# Designing a minibinder against a YkgJ family cysteine cluster protein

The target is a YkgJ family cysteine cluster protein from Methanomicrobiales, and the binder has 75 residues.

Target sequence: MRQEELAAEIRRIGFSCTRCGECCRETNTDSNLVMLYPPERAELCTATGREGEEFSEPYPEAVAMPGGGSIRFERCIRRREGVCIFLDGNRCQVYASRPWICRTYPFMLSGEELMVFQCRGIGGPLSEGEAWEIAGLLLARKRAEEQEEDRVRTLLSTHHIPAGADVLIDGTGMRRL

Starting binder: MIKELEEALLRTLNPQALYYIRRILRILEGTGKGFTLTMRVVHRRNGKIVVLEIVANPDNFTIKIYPAEDEERRR

Co-folded model of the target and the binder:
């Protein structure tokens, strides 16, 4: 999808953040799981001075493989009782270093399809320039996701998952949990 | 087969669950590997929590969706 076409659709939908903090909290209709790719995790380590394990964990869903092992794909940001650990009141403590999913919320690309999360800000005023910027971020995110997928696929092709093992895989490697 | 599975899931799943499942499918596509994924998801239309089971083989797949309370009986 071209950035011009994506930006036009985003502008037609409209969006203005109301600063409600709800995207950082789990709801009964959507989870607030934030998948965190290795470069984003590294940026957060730099921004916070924390070790990655302090704010991230393996994705909670495991995929069972025919050989008896299981795989968790990627990490996500830790939550406490359904609330992102970086949320303080209604303010994100790492706003300037937010992962792509947080910077583009409520918009997401799934393949070539624009999807929109439920958000109070949908329908709000949005300039042509702002829509262009969001579209650019979505395309950059798509490219980063594809690169990560390629790295993970390569790792799967070159590594064996032992029976009974639960492993975490991301673009930096595979590790037993 | 992946396209058919995606189409069946679009009508049922919330966006976050669909996003994750599509990633798993894309990563495993072309590897020749099957997989089984069981997860709790929010049903798109009624907001209820259901269990989704996907069993994918190289040539086919099955999807089962059932109420979370029935999970205990399937163990």
């Amino acid at each position: 999808m071209r950035q011009e076409e994506l930006a036009a659709e985003i502008r037609r939908i409209g969006f203005s953040c109301t600063r409600c903090g709800e995207c950082c909290r789990e709801t009964n209709t959507d989870s607030n799981l934030v998948m965190l790719y290795p470069p984003e995790r590294a940026e957060l380590c730099t921004a916070t001075g924390r070790e990655g394990e302090e704010f991230s964990e393996p994705y909670p869903e495991a995929v069972a493989m025919p050989g008896g092992g299981s795989i968790r794909f990627e990490r996500c940001i830790r939550r406490r009782e359904g609330v992102c650990i970086f949320l303080d009141g209604n303010r994100c403590q790492v706003y300037a270093s937010r992962p792509w999913i947080c910077r583009t919320y409520p918009f997401m690309l799934s393949g070539e399809e624009l999807m929109v999360f439920q958000c109070r800000g949908i329908g709000g005023p949005l300039s042509e320039g702002e829509a262009w910027e969001i579209a650019g971020l979505l395309l950059a995110r798509k490219r980063a996701e594809e690169q990560e997928e390629d790295r993970v696929r390569t790792l799967l092709s070159t590594h064996h998952i032992p029976a009974g093992a639960d492993v975490l895989i991301d673009g930096t490697g595979m590790r037993r949990l | 087969m992946i396209k058919e599975l995606e189409e069946a899931l679009l009508r049922t799943l919330n966006p976050q669950a669909l996003y994750y499942i599509r990633r798993i499918l894309r990563i495993l596509e072309g590897t020749g590997k099957g997989f089984t994924l069981t997860m709790r998801v929010v049903h798109r239309r009624n907001g209820k929590i259901v269990v989704l089971e996907i069993v994918a083989n190289p040539d086919n797949f099955t999807i089962k969706i059932y109420p979370a309370e029935d999970e205990e009986r399937r163990r």

The target site combines hydrophobic side chains (Met35, Val63, Phe73, Met115, Phe117) with acidic ones (Glu74, Glu145, Glu149). The binder lays its second helix across it, while its first strand runs beside target Ala64. All structures and binding changes here are computed, and none has been confirmed by measurement. Each variant modifies the running best, initially the starting binder.

## 1. Ile21→Val and Arg23→His

The Ile21→Val, Arg23→His variant is predicted to enhance affinity. Arg23 forms salt bridges with target Glu74 and Glu149. His23 hydrogen-bonds to both instead, stays against target Met35 and Tyr37, and adds Glu148. A compact polar ring may suit this partly acidic patch, although position 21, which has no steady contact, could contribute indirectly. Both changes carry forward.

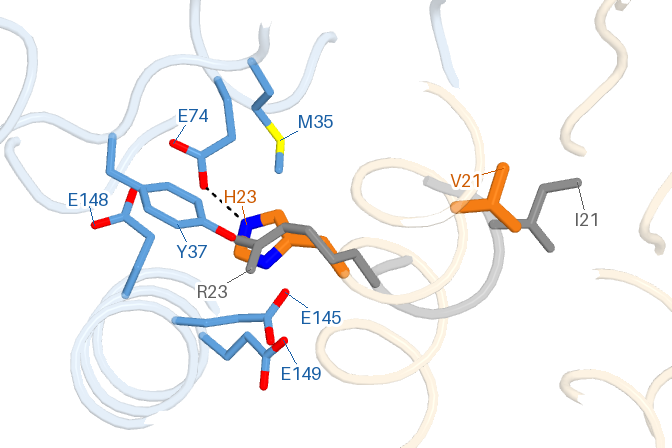
Arg23→His and Ile21→Val near target Met35, Tyr37, Glu74 and Glu149, with old side chains gray, new ones orange and target residues blue. Each close-up shows one of several predicted models, with close polar atoms joined by dashes; some don't hold up in repeat predictions, and the text doesn't count them.

## 2. Asn14→Asp and Ile49→Val

According to the prediction, Asn14→Asp with Ile49→Val makes the binder no better or worse at holding the target. Loop residue Asn14 touches target Ser31. Aspartate adds hydrogen bonds there but brings its negative charge near target Asp30, so the effects may cancel. Strand position 49 loses only a faint contact with target Thr29. Neither change is kept.

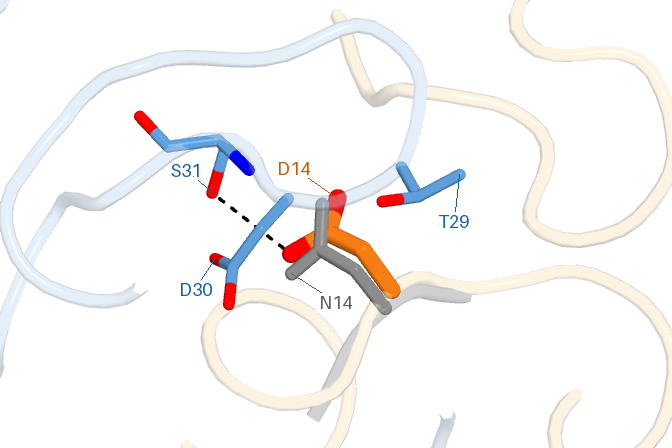
Asn14→Asp beside target Thr29, Asp30 and Ser31.

## 3. Leu13→Asn and Arg44→Glu

With Leu13→Asn and Arg44→Glu, the binder is a weaker predicted hit than the running best. Both are loop positions. Asn13 reaches target Phe117 and hydrogen-bonds to the Gln118 backbone, where leucine has no steady contact. Glu44, however, loses arginine's contact with target Phe117. Aromatic rings generally suit a cation better than an anion, which may explain the cost. The pair is dropped.

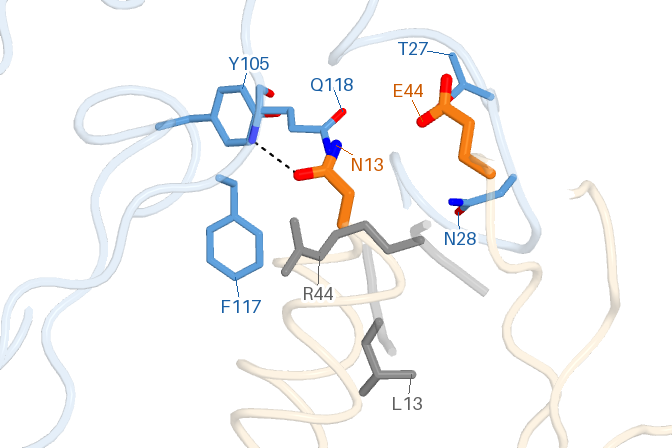
Leu13→Asn and Arg44→Glu near target Phe117 and Gln118, with the old binder laid onto the new pose.

## 4. Met39→Lys

The Met39→Lys variant is predicted to bind no differently from the running best. Methionine, on the first strand, rests against target Glu61, and lysine adds salt bridges to Glu61 and Asp30. Hydrogen bonds lost at binder Tyr20 and His23 may offset them. Methionine stays.

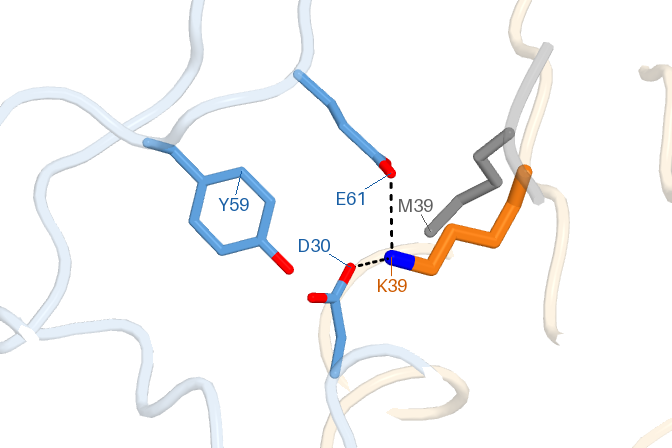
Met39→Lys near target Asp30, Tyr59 and Glu61.

## 5. Tyr20→Met and His23→Met

The Tyr20→Met, His23→Met variant reduces predicted affinity. In the second helix, Met20 gains target Met35 but loses tyrosine's contact and hydrogen bond with target Glu61. Met23 still touches target Glu74 and Glu149, without histidine's hydrogen bonds. These acids probably prefer a donor, though either change could be responsible. Both are discarded.

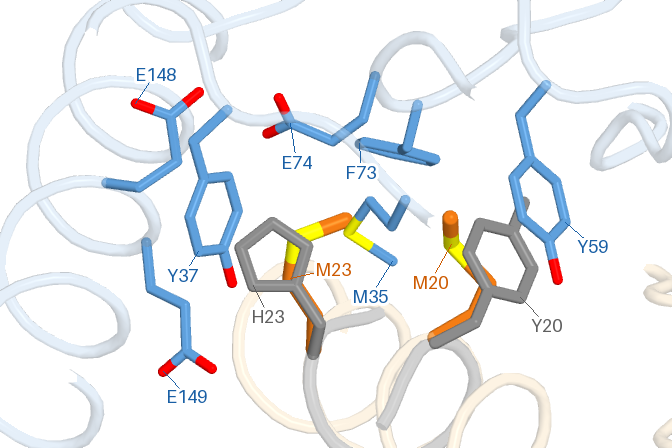
His23→Met and Tyr20→Met among target Met35, Tyr59, Phe73, Glu74 and Glu149.

## 6. Ile27→Glu and Gly34→Leu

According to the prediction, Ile27→Glu with Gly34→Leu makes the binder far worse at holding the target. No reliable pose emerges, so only the old contacts can guide us. Helical Ile27 lies against target Phe73, Val152 and Glu149, an unwelcoming setting for a carboxylate. Gly34 grazes target Met65 and Pro66 from a loop that may lack room for leucine. Neither change survives.

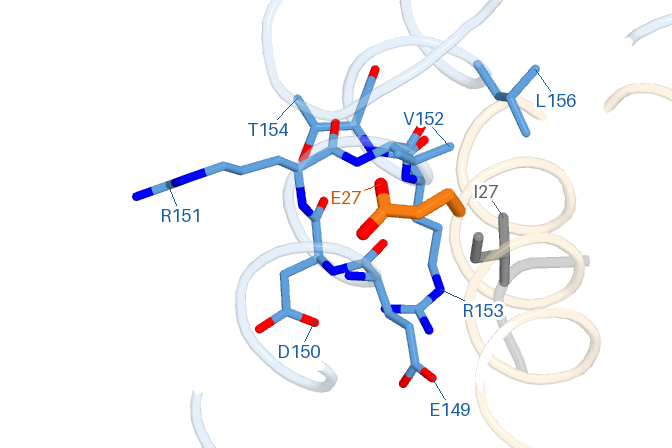
Ile27→Glu near target Glu149, Val152 and Arg153, with the variant laid onto the earlier design's pose.

## 7. Tyr20→Phe and Thr36→Glu

Carrying Tyr20→Phe and Thr36→Glu, the binder is a weaker computed hit than the running best. Phe20 stays against target Tyr59 and Glu61 but loses Phe73 and the hydrogen bond to the Glu61 backbone. Glu36 loses threonine's backbone pairing with target Ala64, perhaps because glutamate favors strands less. That pairing may matter more, since variant 4 tolerates losing the Tyr20 bond. The running best stands.

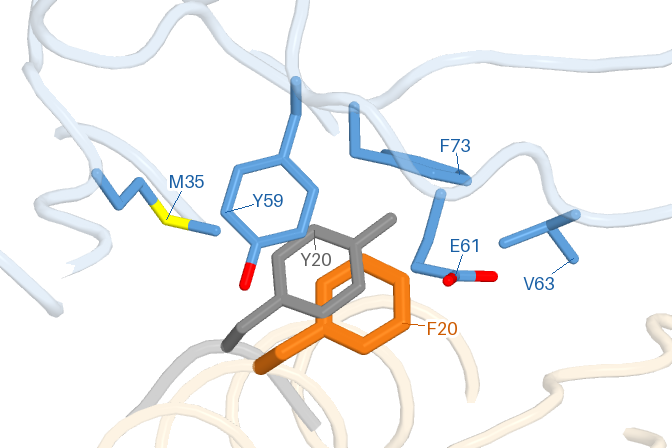
Tyr20→Phe near target Tyr59, Glu61 and Phe73.

## 8. Leu28→Phe

The Leu28→Phe variant is predicted to bind better than the running best. Late in the second helix, leucine touches only target Phe73, whereas phenylalanine also reaches Val63, Met65 and Leu156. The larger ring appears to fill a hydrophobic pocket more completely. This lone change earns the credit and carries forward.

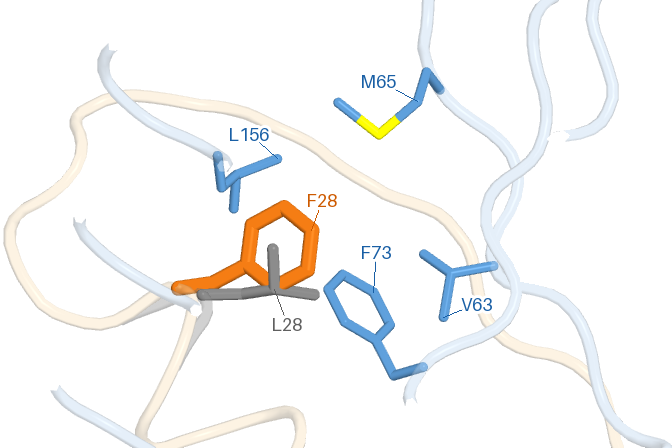
Leu28→Phe among target Val63, Met65, Phe73 and Leu156.

## 9. Leu13→Asn and Arg44→Glu with Phe28 in place

On the new background, the Leu13→Asn, Arg44→Glu variant again reduces predicted affinity. Asn13 gains its hydrogen bond to the target Gln118 backbone, and Glu44 gives up target Phe117. The repeat suggests that this trade is unfavorable whichever side chain occupies position 28. The pair is set aside.

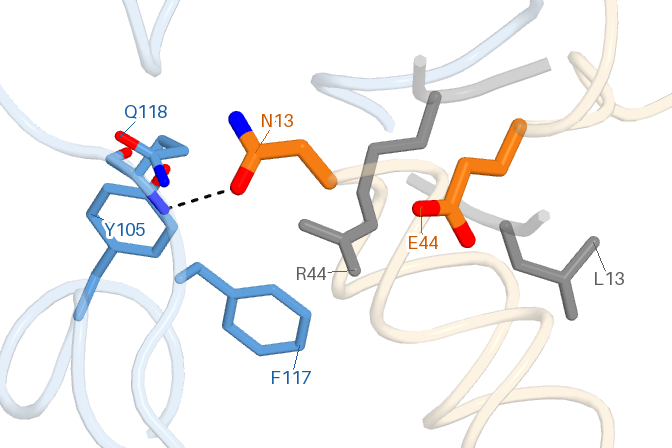
Leu13→Asn and Arg44→Glu near target Tyr105, Phe117 and Gln118, with the old binder laid onto the new pose.

## 10. Tyr19→His and His23→Arg

According to the prediction, Tyr19→His with His23→Arg leaves the binder's hold about the same. Helical His19 gives up tyrosine's contacts with target Met35, Tyr37, Ile101 and Arg141, but hydrogen-bonds to Ser110 and Glu145. Arg23 restores the salt bridges to target Glu74 and Glu149. Polar gains may balance lost packing, so histidine need not always beat arginine at 23. Neither change is adopted.

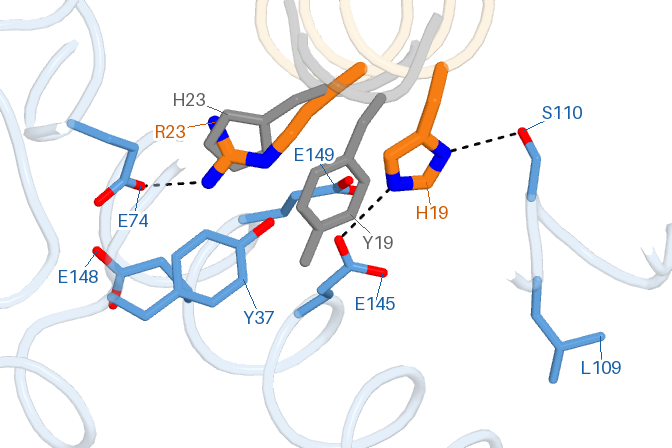
His23→Arg and Tyr19→His near target Glu74, Ser110, Glu145 and Glu149.

## 11. Phe35→Gln and Thr36→Ile

With Phe35→Gln and Thr36→Ile, the binder is a far weaker predicted hit than the running best. The first strand loses both Phe35's contact with target Val63 and Thr36's backbone pairing with target Ala64, and the binder shifts position. This stretch probably anchors the pose, though the two effects cannot be separated. Both original residues stay.

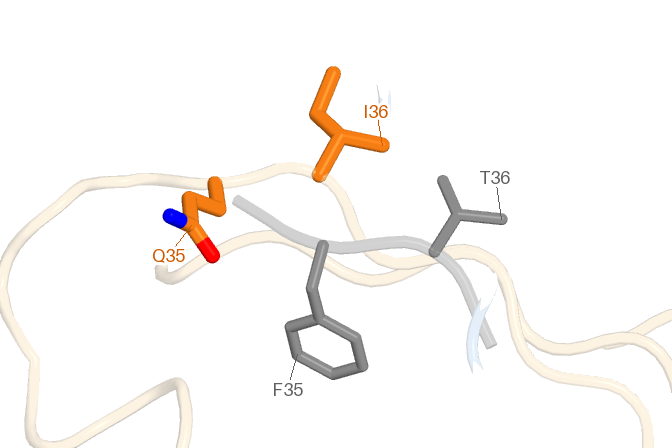
Phe35→Gln and Thr36→Ile, with the old binder laid onto the new pose and no target residue close enough to draw.

## 12. Gln16→Met

The Gln16→Met variant is predicted to bind about as well as the running best. Early in the second helix, glutamine touches target Ser31 and Leu33. Methionine keeps Leu33 and trades Ser31 for Val34 and Ile101. Contacts lost at binder Leu18 and Tyr19 may cancel this hydrophobic gain. Glutamine remains.

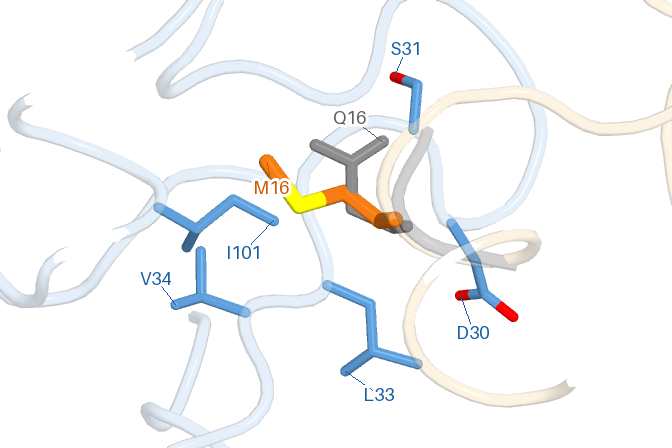
Gln16→Met near target Ser31, Leu33, Val34 and Ile101.

## 13. Leu10→Gln and Gly30→Glu

The Leu10→Gln, Gly30→Glu variant enhances predicted affinity. In the first helix, Gln10 touches target Met115 just as leucine does. Loop residue Glu30 brushes target Arg153, where glycine has no steady contact. Charge attraction may help, as may contacts gained by binder Pro15, Gln16 and Arg22, but no clear explanation emerges. Both changes carry forward.

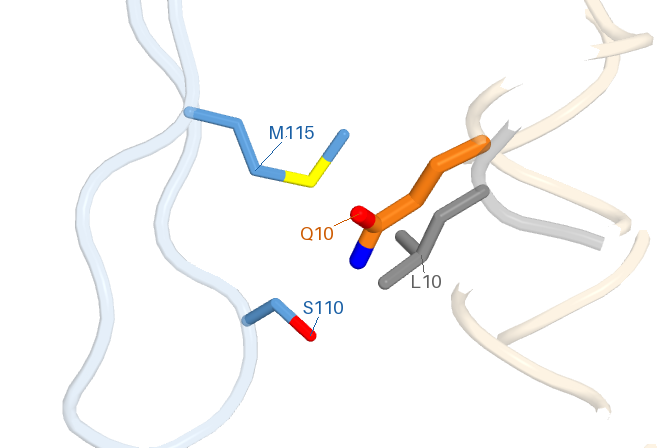
Leu10→Gln near target Ser110 and Met115.

## 14. Glu6→Gln and Phe28→Ser

According to the prediction, Glu6→Gln with Phe28→Ser makes the binder far worse at holding the target. Small, polar Ser28 loses target Val63, Met65, Phe73 and Leu156, and the pose moves. Position 6, in the first helix, gives up only a marginal contact with target Ser110. Given variant 8, the emptied pocket is the likelier cause. Both changes are dropped.

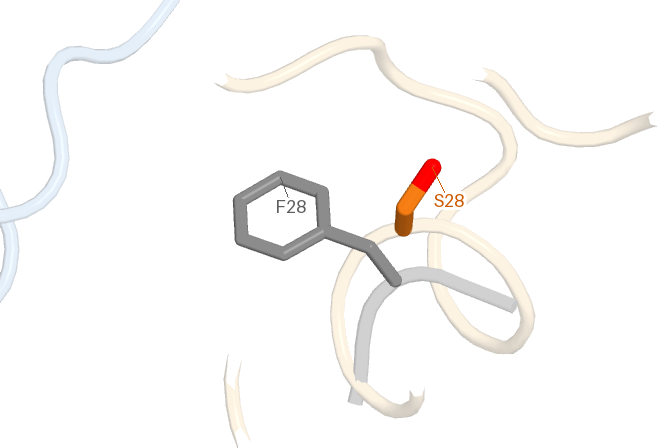
Phe28→Ser, with the old binder laid onto the new pose and no target residue close enough to draw.

## 15. Leu13→Asn and Ile27→Val

Bearing Leu13→Asn and Ile27→Val, the binder is a far weaker computed hit than the running best. Asn13 again bonds to the target Gln118 backbone, while binder Arg44 loses target Phe117. Val27 retains target Phe73 and Val152 and adds Glu149, but loses isoleucine's backbone hydrogen bond to Arg153. The shorter side chain may fit less snugly, yet the contacts hardly explain so large a drop. Neither change is kept.

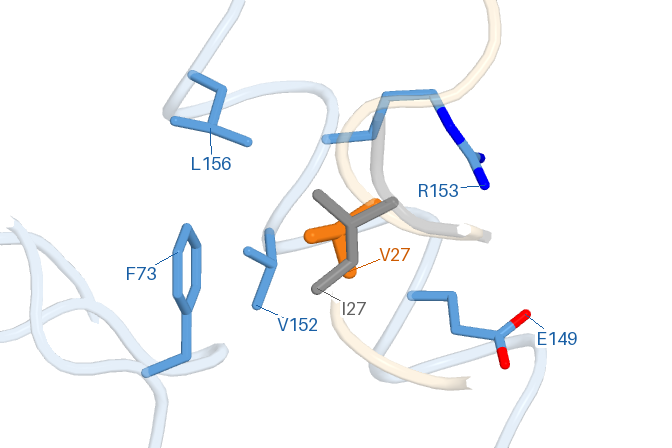
Ile27→Val near target Phe73, Glu149, Val152 and Arg153.

## 16. Leu13→Asn and Pro15→Ile

The Leu13→Asn, Pro15→Ile variant is predicted to bind no differently from the running best. Asn13 repeats its bond to target Gln118. At the start of the second helix, Ile15 keeps proline's contacts with target Tyr105 and Phe117 and adds Met108, while binder Tyr19 loses target Met35 and Tyr37. Unless Ile15 masks a penalty, Asn13 is tolerated, which points toward Glu44 and Val27 in the earlier losses. The running best is unchanged.

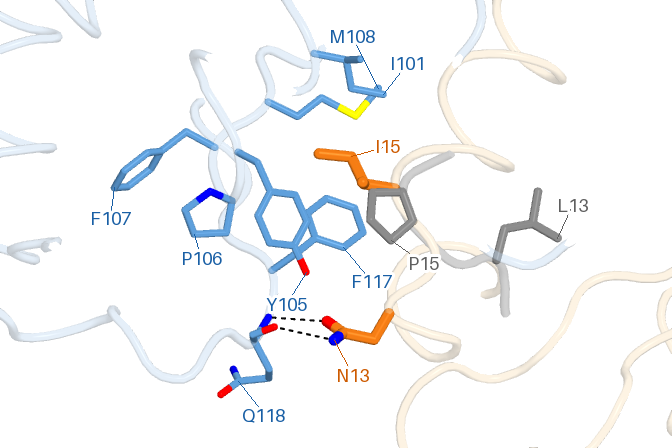
Pro15→Ile and Leu13→Asn near target Tyr105, Met108, Phe117 and Gln118.

## What this target wants from a binder

The best design is variant 13, which carries Leu10→Gln, Ile21→Val, Arg23→His, Leu28→Phe and Gly30→Glu. Its modelled interface is confident, and it is predicted to bind far better than the starting binder.

Final binder: MIKELEEALQRTLNPQALYYVRHILRIFEETGKGFTLTMRVVHRRNGKIVVLEIVANPDNFTIKIYPAEDEERRR

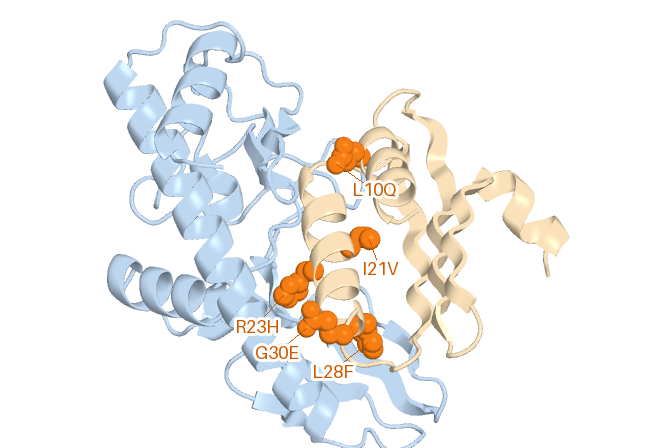
The final complex, with the target pale blue, the binder pale orange and side chains that differ from the start as orange spheres.

The predictions favor an interface carried by the binder's second helix. The clearest lesson is a large hydrophobic ring at 28, filling the pocket formed by target Val63, Met65, Phe73 and Leu156. Evidence from paired changes also supports isoleucine at 27, tyrosine at 20, and a hydrogen-bond donor, histidine or arginine, at 23 facing target Glu74 and Glu149. Outside the helix, the predictions favor keeping Phe35 and Thr36 along target Val63 and Ala64, and Arg44 against target Phe117.

They argue against shrinking or adding polarity to positions 27 and 28, disturbing the strand pairing, or placing an acid at 44. Extra contacts at binder positions 14, 16 and 39 bring no predicted gain, so a new contact must be weighed against whatever the rest of the interface loses.